# Side-chain substitutions in a minibinder against a bacterial HI0074 protein

A phenylalanine on one of the target's helices marked the site, lying where the first and fifth helices of an 85-residue minibinder both met the surface. The target was a bacterial nucleotidyltransferase substrate binding protein of the HI0074 family. All structures and binding outcomes were computed, and none was checked by experiment.

Target sequence: MELDFSSLQSAIAQLEKSLKFATSEMAQQDEELFDQLRNSVIQCFEFTYELSHKMLKRYLKETSASVDAAEFDSFADLIRTGNQHGLLRSDWSRWKVYRQARNDSSHTYDKSKAEAVYRLAPDFLEEAAYLFQQLSSKC

Starting binder: SISQDAIDLFIFLIQFGGMPKDVLANEEKYKDHYKRLIAGDEAYLKRMLKGMTEEMRLAVLSELKAMPDEDSKNAYGTLLRLYRQ

Predicted complex (target, then binder):
């Protein structure tokens, strides 16, 4: 079996890079630059979240001895199964926070929501990196 | 102050190596930056570098230097030459 997670790896790298620039001294010195870099972080978070969800679902479908695809119909079931396979760093309560952040990421015109998503991005970077390492080690 | 066009180019360049070429060539947000970068439009690139801070210029050069693809290497060479002028 050969599963390709390179798109997730690339998304993680871009999220990490965008966070590096958004937290840099140059971003602190120019509000317009910071705003654009923050938007970039939020976009990279959105991308990384979608790919994490997609790759987790794909892996569990492709490697499960169980054929019950309905097991992944709900987000709660997907996360539970991911945790059972040792693929996820965080529990369901944390993943609910990430899902809400993903929903809010399309409303960045709301500065409060944009800031909340931005604040979660470093934690999600660690989550996505853990997922990628687990997926890569099991393939 | 930093021009909006320079900010847009800066964001594009630090993300350049992580995007598929067809996305870069066709996305409304990126396509003009991509087109002019690949064409080696030195007047455009020099103007954009002038609109950046020194820290931004150095960051862009550092990011492009680290990218493995040939388009990024060519862009690095062009931008480095213009930066040194």
């Amino acid at each position: 079996m050969e599963l390709d997670f390179s798109s997730l790896q690339s998304a993680i790298a871009q999220l990490e890079k965008s966070l590096k620039f958004a937290t840099s001294e140059m971003a602190q010195q120019d509000e317009e630059l910071f705003d654009q870099l923050r938007n970039s972080v939020i976009q990279c978070f959105e991308f990384t979240y979608e790919l994490s969800h997609k790759m987790l679902k794909r892996y569990l479908k492709e490697t499960s001895a169980s054929v019950d695809a309905a097991e992944f119909d709900s987000f709660a079931d997907l996360i539970r199964t991911g945790n059972q396979h040792g693929l996820l760093r965080s529990d369901w309560s944390r993943w609910k926070v990430y899902r809400q952040a993903r929903n809010d990421s399309s409303h960045t015109y709301d500065k409060s929501k944009a800031e909340a998503v931005y604040r979660l991005a470093p934690d999600f970077l660690e989550e996505a990196a853990y997922l990628f390492q687990q997926l890569s080690s099991k393939c | 102050s930093i021009s909006q066009d320079a900010i847009d180019l800066f964001i594009f360049l630090i993300q350049f190596g992580g995007m598929p070429k067809d996305v870069l060539a066709n996305e409304e947000k990126y396509k003009d930056h991509y087109k002019r970068l690949i064409a080696g439009d030195e007047a455009y690139l020099k103007r954009m570098l002038k609109g950046m801070t020194e820290e931004m210029r150095l960051a862009v050069l550092s990011e492009l230097k680290a990218m493995p693809d040939e388009d990024s290497k060519n862009a690095y060479g062009t931008l480095l030459r213009l930066y040194r002028q």

The starting binder covered a hydrophobic patch formed by target F21, M26, L33 and L37, and made polar contacts with target K17 and S40. Each design added one substitution to the running best, initially the starting binder.

## 1. Y30L

Binder Y30, in a loop, had no consistent contact with the target. With Y30L, predicted binding dropped sharply. No reliable bound arrangement emerged. The contacts did not explain this, although the tyrosine may have supported the binder's own fold.

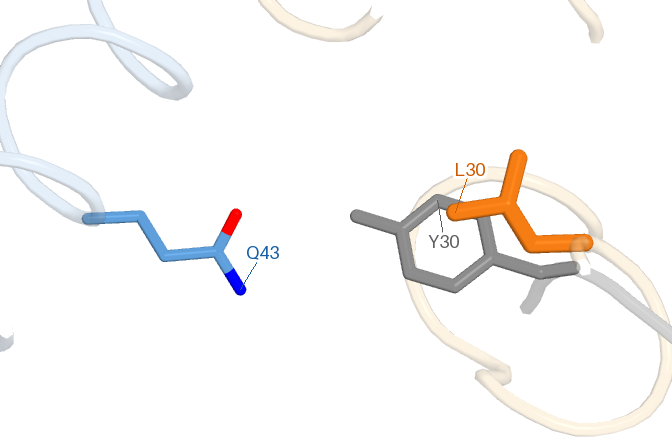
Y30L overlaid on the earlier pose near target Q43, with the old side chain in gray, the new one in orange and target residues in blue. Each close-up shows one of several predicted models, with close polar atoms joined by dashes; only those that persist from model to model count as bonds in the text.

## 2. Q4R

Binder Q4, early in helix 1, only grazed target E32 and Q36. In the Q4R variant, the modelled association was stronger than in the running best. The arginine formed a salt bridge with E32, probably because its long, positive side chain could reach the acid at the edge of the site. Q4R was carried forward.

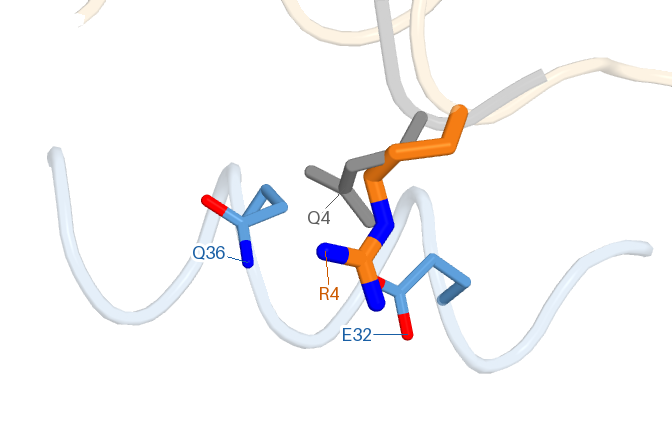
Q4R with target E32 and Q36.

## 3. I7K

Binder I7, in helix 1, rested against target E32, L33 and Q36. Where I7K was made, predicted affinity slipped. The lysine kept the L33 contact and formed salt bridges with target D30 and E32, while binder D8 gained a hydrogen bond to Q36. However, binder I2 left D30 and binder K29 lost its hydrogen bond to Q36. The new charge pairs apparently could not make up for the isoleucine's fit.

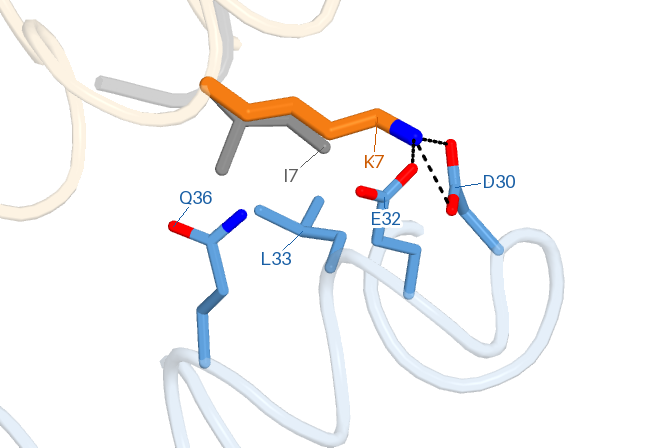
I7K with target D30, E32, L33 and Q36.

## 4. I11L

Binder I11, a turn further along, lay against target Q36 and L37. Carrying I11L, the binder was predicted to attach far less firmly. It could not be placed with confidence. Leucine is the same size as isoleucine but branches further from the backbone, suggesting that shape mattered here.

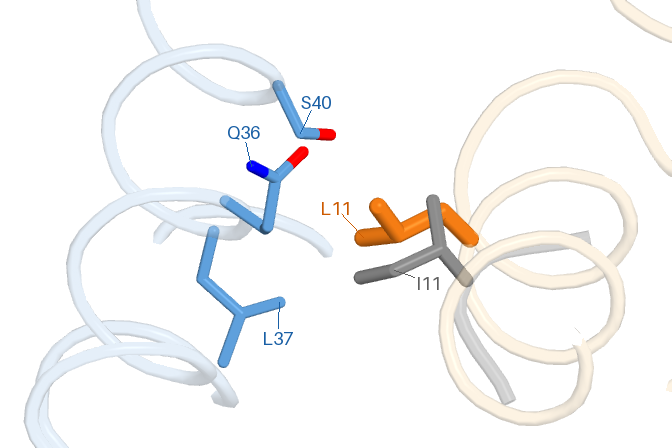
I11L with target Q36, L37 and S40.

## 5. K29Y

Binder K29 reached from a loop to hydrogen-bond with target Q36. When K29Y was applied, computed binding went down steeply. The complex had no dependable geometry. A rigid ring was probably unable to deliver a hydrogen bond from the same place as the flexible lysine.

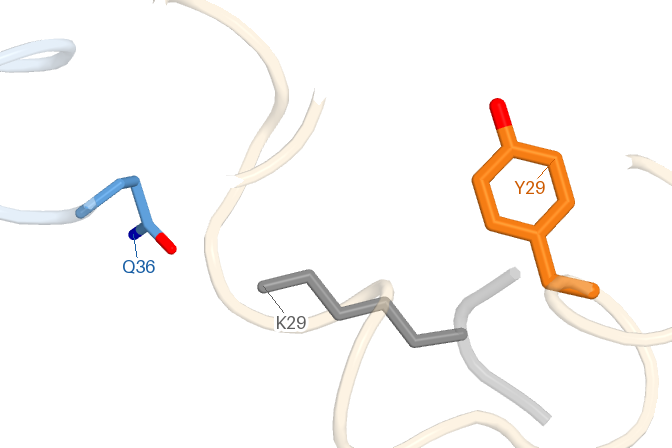
K29Y overlaid on the earlier pose, with target Q36.

## 6. F10Y

Binder F10, in helix 1, sat against target F21 and L33. F10Y greatly reduced predicted binding. No credible docking was found. The added hydroxyl may have been crowded, or buried without a partner, in this hydrophobic patch.

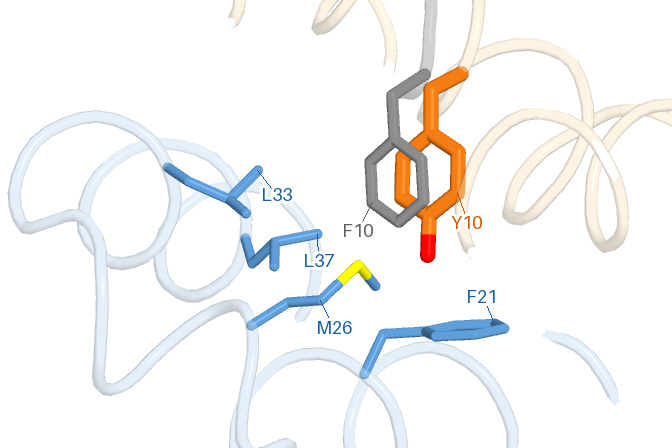
F10Y with target F21, M26, L33 and L37.

## 7. Q15T

In the running best, binder Q15 in helix 1 leaned on target S40. The Q15T variant had a stronger predicted hold on the target. Threonine hydrogen-bonded to S40 and touched target Q43. Binder F16 gained contact with target F47 and binder M56 with target M26, while binder I2 left target D30. The shorter polar side chain may have let the helix settle more closely. Q15T was carried forward.

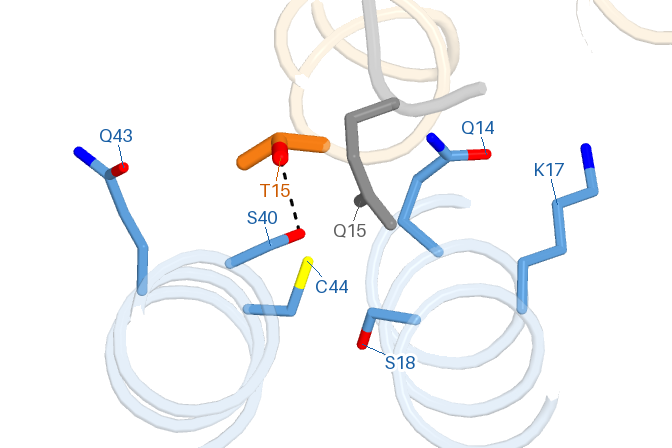
Q15T with target Q14, K17, S18, S40, Q43 and C44.

## 8. A59I

Binder A59, in helix 5, faced and touched target F21. With A59I, predicted affinity was roughly preserved. Isoleucine contacted both F21 and target M26. Binder F10 exchanged F21 for M26, binder I14 reached target S18, and binder T15 gained a backbone hydrogen bond to target Q14. Contacts from binder I7 to target L33 and binder K29 to target Q36 disappeared. Gains and losses seemed to cancel, and alanine was retained.

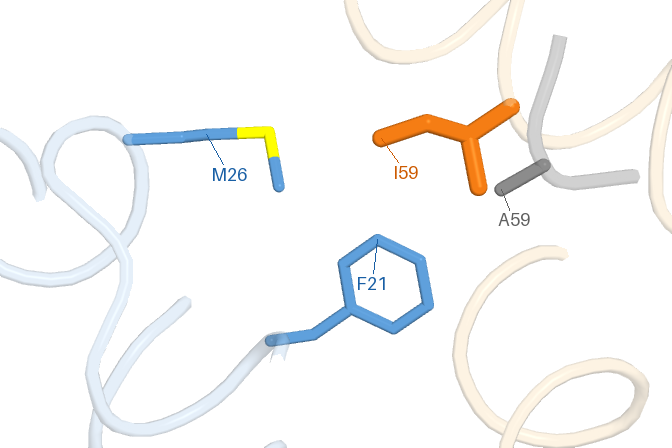
A59I with target F21 and M26.

## 9. T15F

Binder T15 hydrogen-bonded to target S40 and touched Q43. Carrying T15F, the binder was expected to attach less firmly. The ring spread over target K17, S18, L37 and S40, and backbone hydrogen bonds formed with target Q14 and K17. However, the hydrogen bond to S40 was gone, binder F16 and M19 left target F47, and binder M56 left target M26. The bulk probably lifted neighbouring residues away.

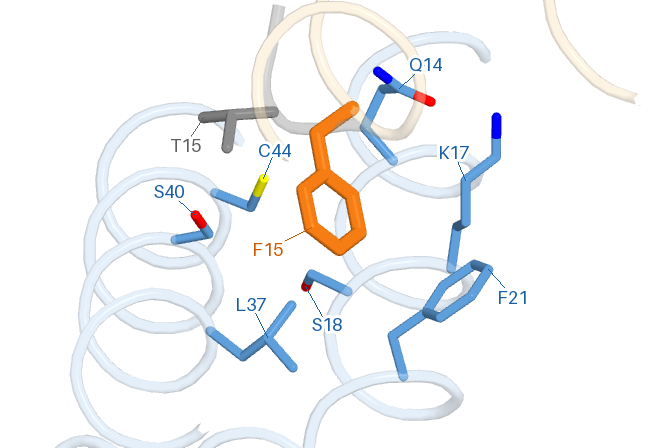
T15F with target Q14, K17, S18, F21, L37, S40 and C44.

## 10. F16W

Binder F16, at the end of helix 1, lay against target F47. When F16W was applied, predicted binding fell a long way. The binder adopted a different pose in which tryptophan had no lasting target contact. The larger ring system may not have fitted beside F47.

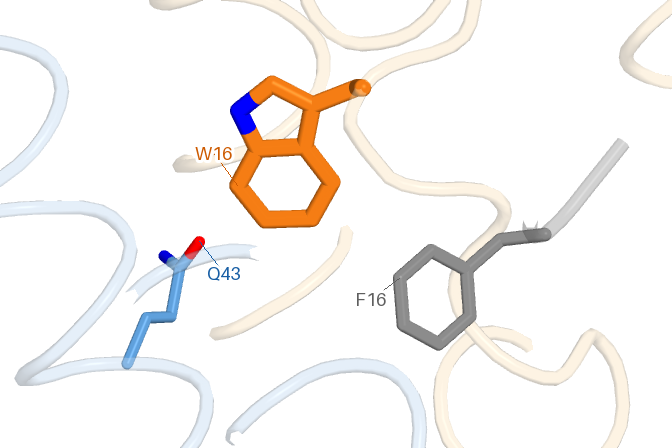
F16W with target Q43, the earlier binder overlaid on the new pose.

## 11. L24R

Binder L24, in helix 2, made no persistent contact with the target. With L24R, modelled binding rose. The arginine made none either, so contacts did not account for the gain. A charged residue may simply have suited this part of the binder better. L24R was carried forward.

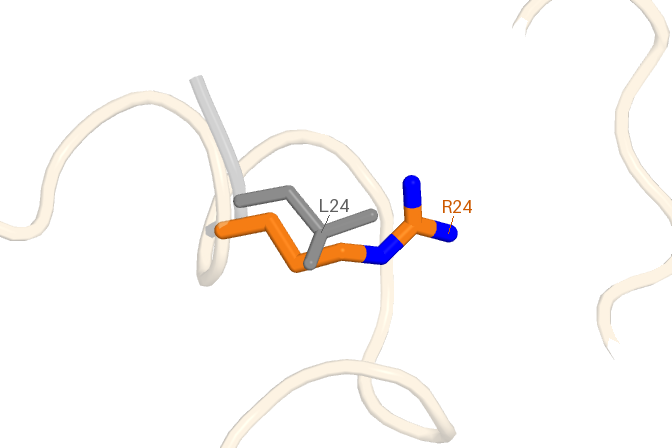
L24R, with no target residue close enough to be drawn.

## 12. F16M

Binder F16 now contacted both Q43 and F47 of the target. In the F16M variant, the predicted association was much weaker than in the running best. The pose shifted, methionine only brushed target Q14, and binder T15 no longer rested on target S40. A flexible hydrophobic chain apparently could not replace the flat phenyl ring.

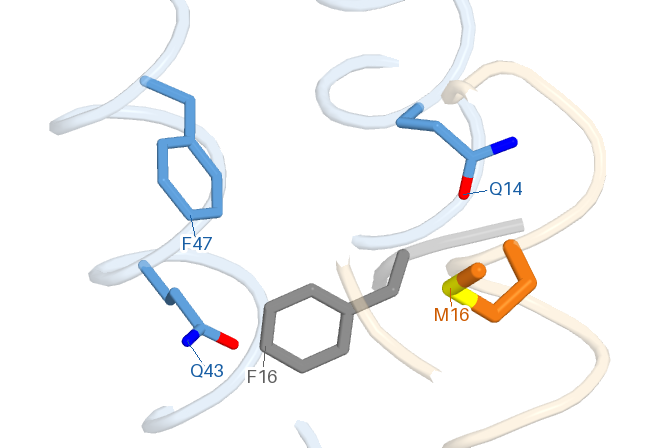
F16M with target Q14, Q43 and F47.

## 13. L13Y

Binder L13, in helix 1, made a backbone hydrogen bond to target Q14. Where L13Y was made, computed affinity declined markedly. Tyrosine kept only marginal contact with Q14, and binder T15 lost its packing against target S40. Because the original bond came from the backbone, the new side chain probably acted indirectly, by disturbing the helix's position.

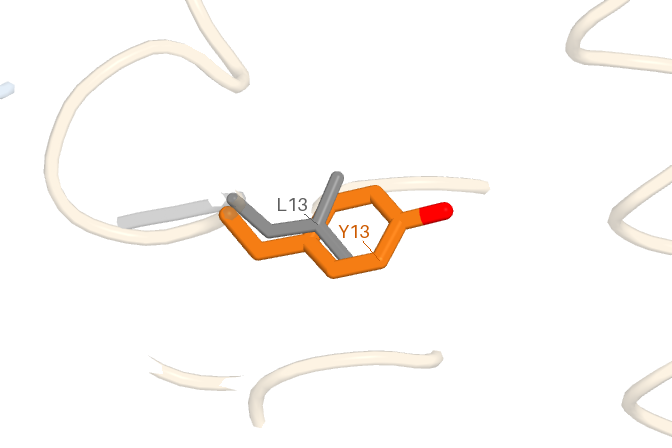
L13Y, with no target residue close enough to be drawn.

## 14. F16R

F16R placed a charged side chain where the binder's phenyl ring met target Q43 and F47. This binder was predicted to attach much less firmly. Its placement was unresolved. Together with the tryptophan and methionine results, this suggested a need for phenylalanine's particular size and shape.

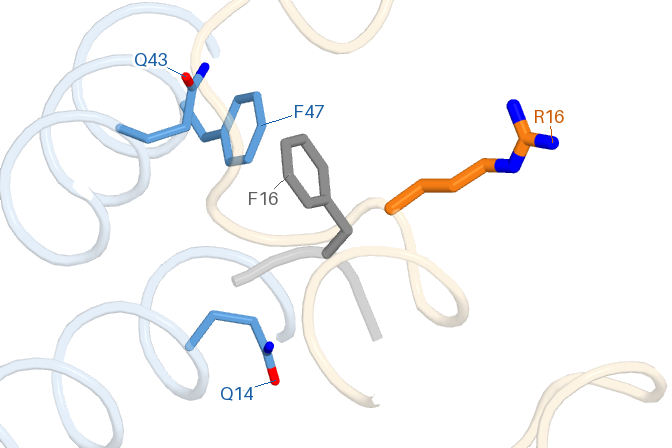
F16R overlaid on the earlier pose, with target Q14, Q43 and F47.

## 15. M19I

Binder M19, in the loop after helix 1, touched target F47. When M19I was applied, predicted binding went down. Isoleucine contacted target A11 and Q14 instead. Binder I14 lost its backbone hydrogen bond to Q14, and binder T15 its packing on target S40. The shorter, branched side chain probably lacked the reach for F47.

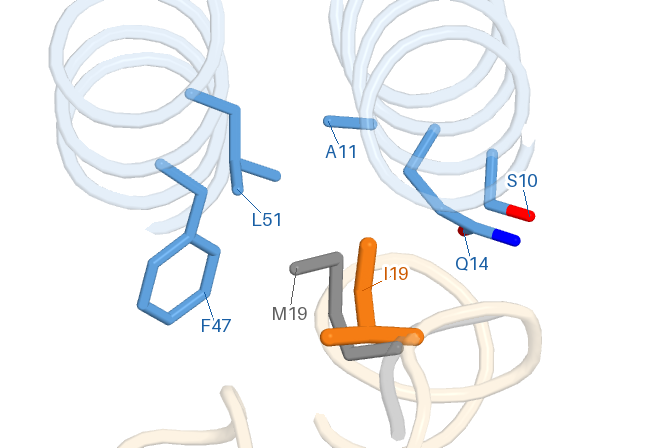
M19I with target S10, A11, Q14, F47 and L51.

## 16. A59L

A59L enlarged the binder alanine that touched target F21. Modelled binding dropped substantially. Like isoleucine, leucine contacted target F21 and M26 and displaced binder F10 from F21. Here the pose also shifted, and binder F16 left target Q43. Extra bulk seemed to be tolerated only in a suitable shape.

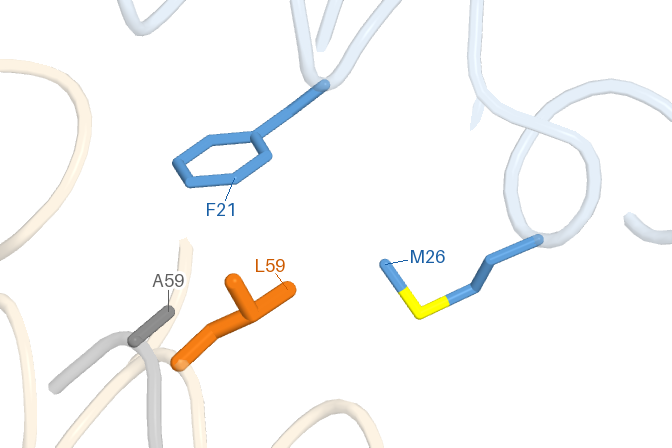
A59L with target F21 and M26.

## 17. L13Q

L13Q made a polar residue of the binder leucine whose backbone bonded to target Q14. The predicted association was far weaker than in the running best. No trustworthy complex was obtained. As with tyrosine, the substitution may have upset packing within the binder that held helix 1 in place.

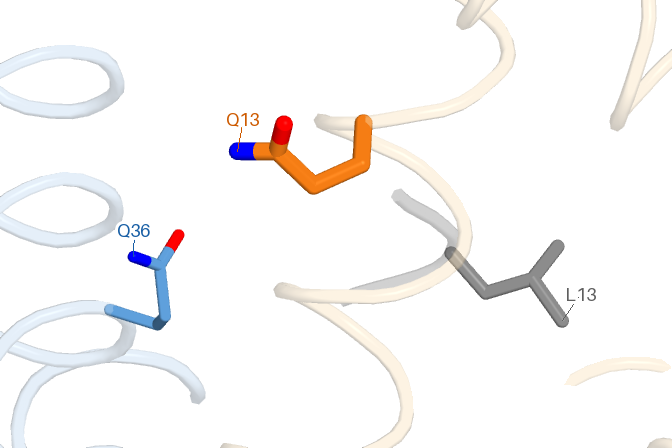
L13Q overlaid on the earlier pose, with target Q36.

## 18. M56F

Binder M56, in helix 5, lay against target M26. Where M56F was made, expected affinity fell sharply. The binder docked differently, with the ring hardly reaching M26. A stiff aromatic group probably could not adapt to this surface as methionine did.

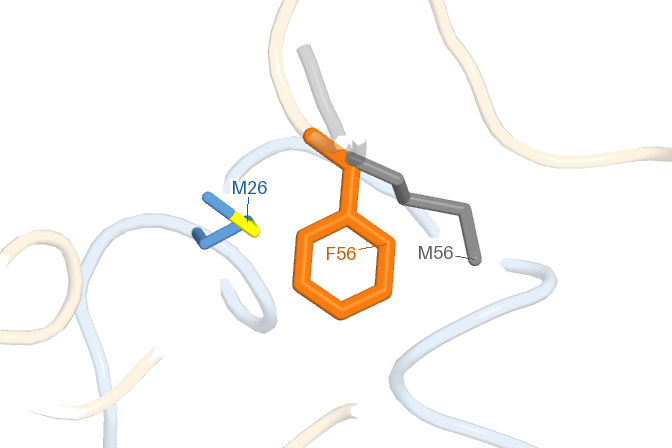
M56F with target M26, the earlier binder overlaid on the new pose.

## 19. I7L

Binder I7 contacted target L33 and Q36 in the running best. Carrying I7L, the binder was predicted to attach less firmly. Leucine only skimmed both residues. Binder I14 gained target S18, but binder F10, V23 and K29 lost their contacts with target L33, F47 and Q36, respectively. With the lysine result, this pointed to isoleucine's branching as important for seating the helix.

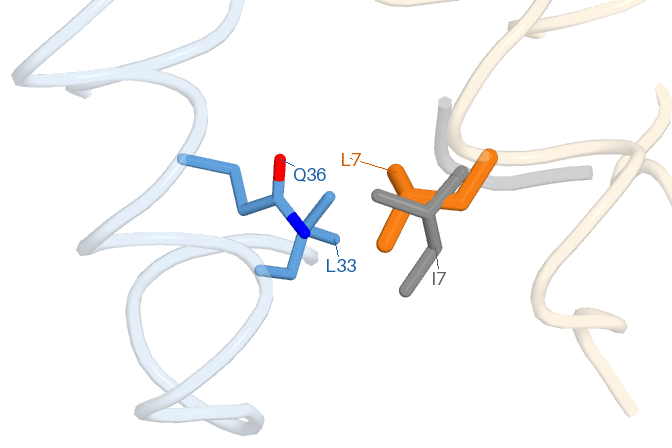
I7L with target L33 and Q36.

## The best design

The best design combined Q4R, Q15T and L24R. Its interface was modelled with confidence, and its predicted binding was far better than that of the starting binder.

Final binder: SISRDAIDLFIFLITFGGMPKDVRANEEKYKDHYKRLIAGDEAYLKRMLKGMTEEMRLAVLSELKAMPDEDSKNAYGTLLRLYRQ

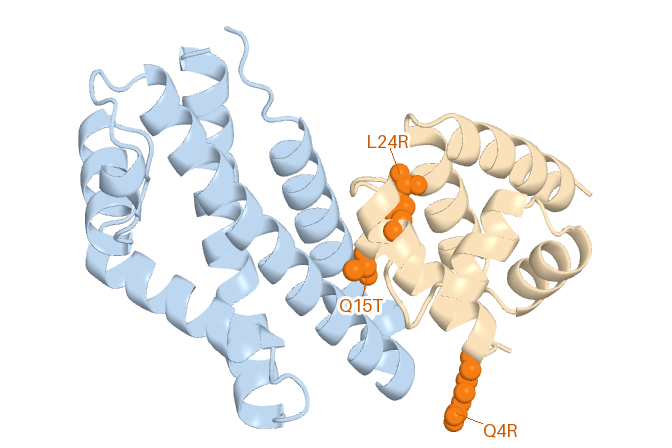
The final complex, with the target in pale blue, the binder in pale orange and side chains that differ from the start as orange spheres.

## What the predictions favored

The predictions favored a closely fitted hydrophobic face on binder helix 1, with I7, F10, I11 and I14 covering target F21, L33, Q36 and L37. Helix 5 added flexible M56 against target M26 and small A59 against F21, where isoleucine was also tolerated. At target F47, the preferred partners were the phenyl ring of binder F16 and the long chain of M19, with V23 alongside.

Around these patches, the models preferred a positive residue at binder position 4 for target E32, a small hydroxyl-bearing one at 15 for target S40, and lysine at 29 for target Q36. Binder E63 paired with target K17, though it was never varied. Binder L13, Y30 and R24 were favored despite having no steady side-chain contact with the target.

The predictions argued against polar or charged groups on the hydrophobic patches, larger aromatic side chains at binder positions 13, 15, 16, 29 and 56, and leucine in place of isoleucine at 7 or 11. New contacts were of little predicted value when they came at the expense of neighbouring ones.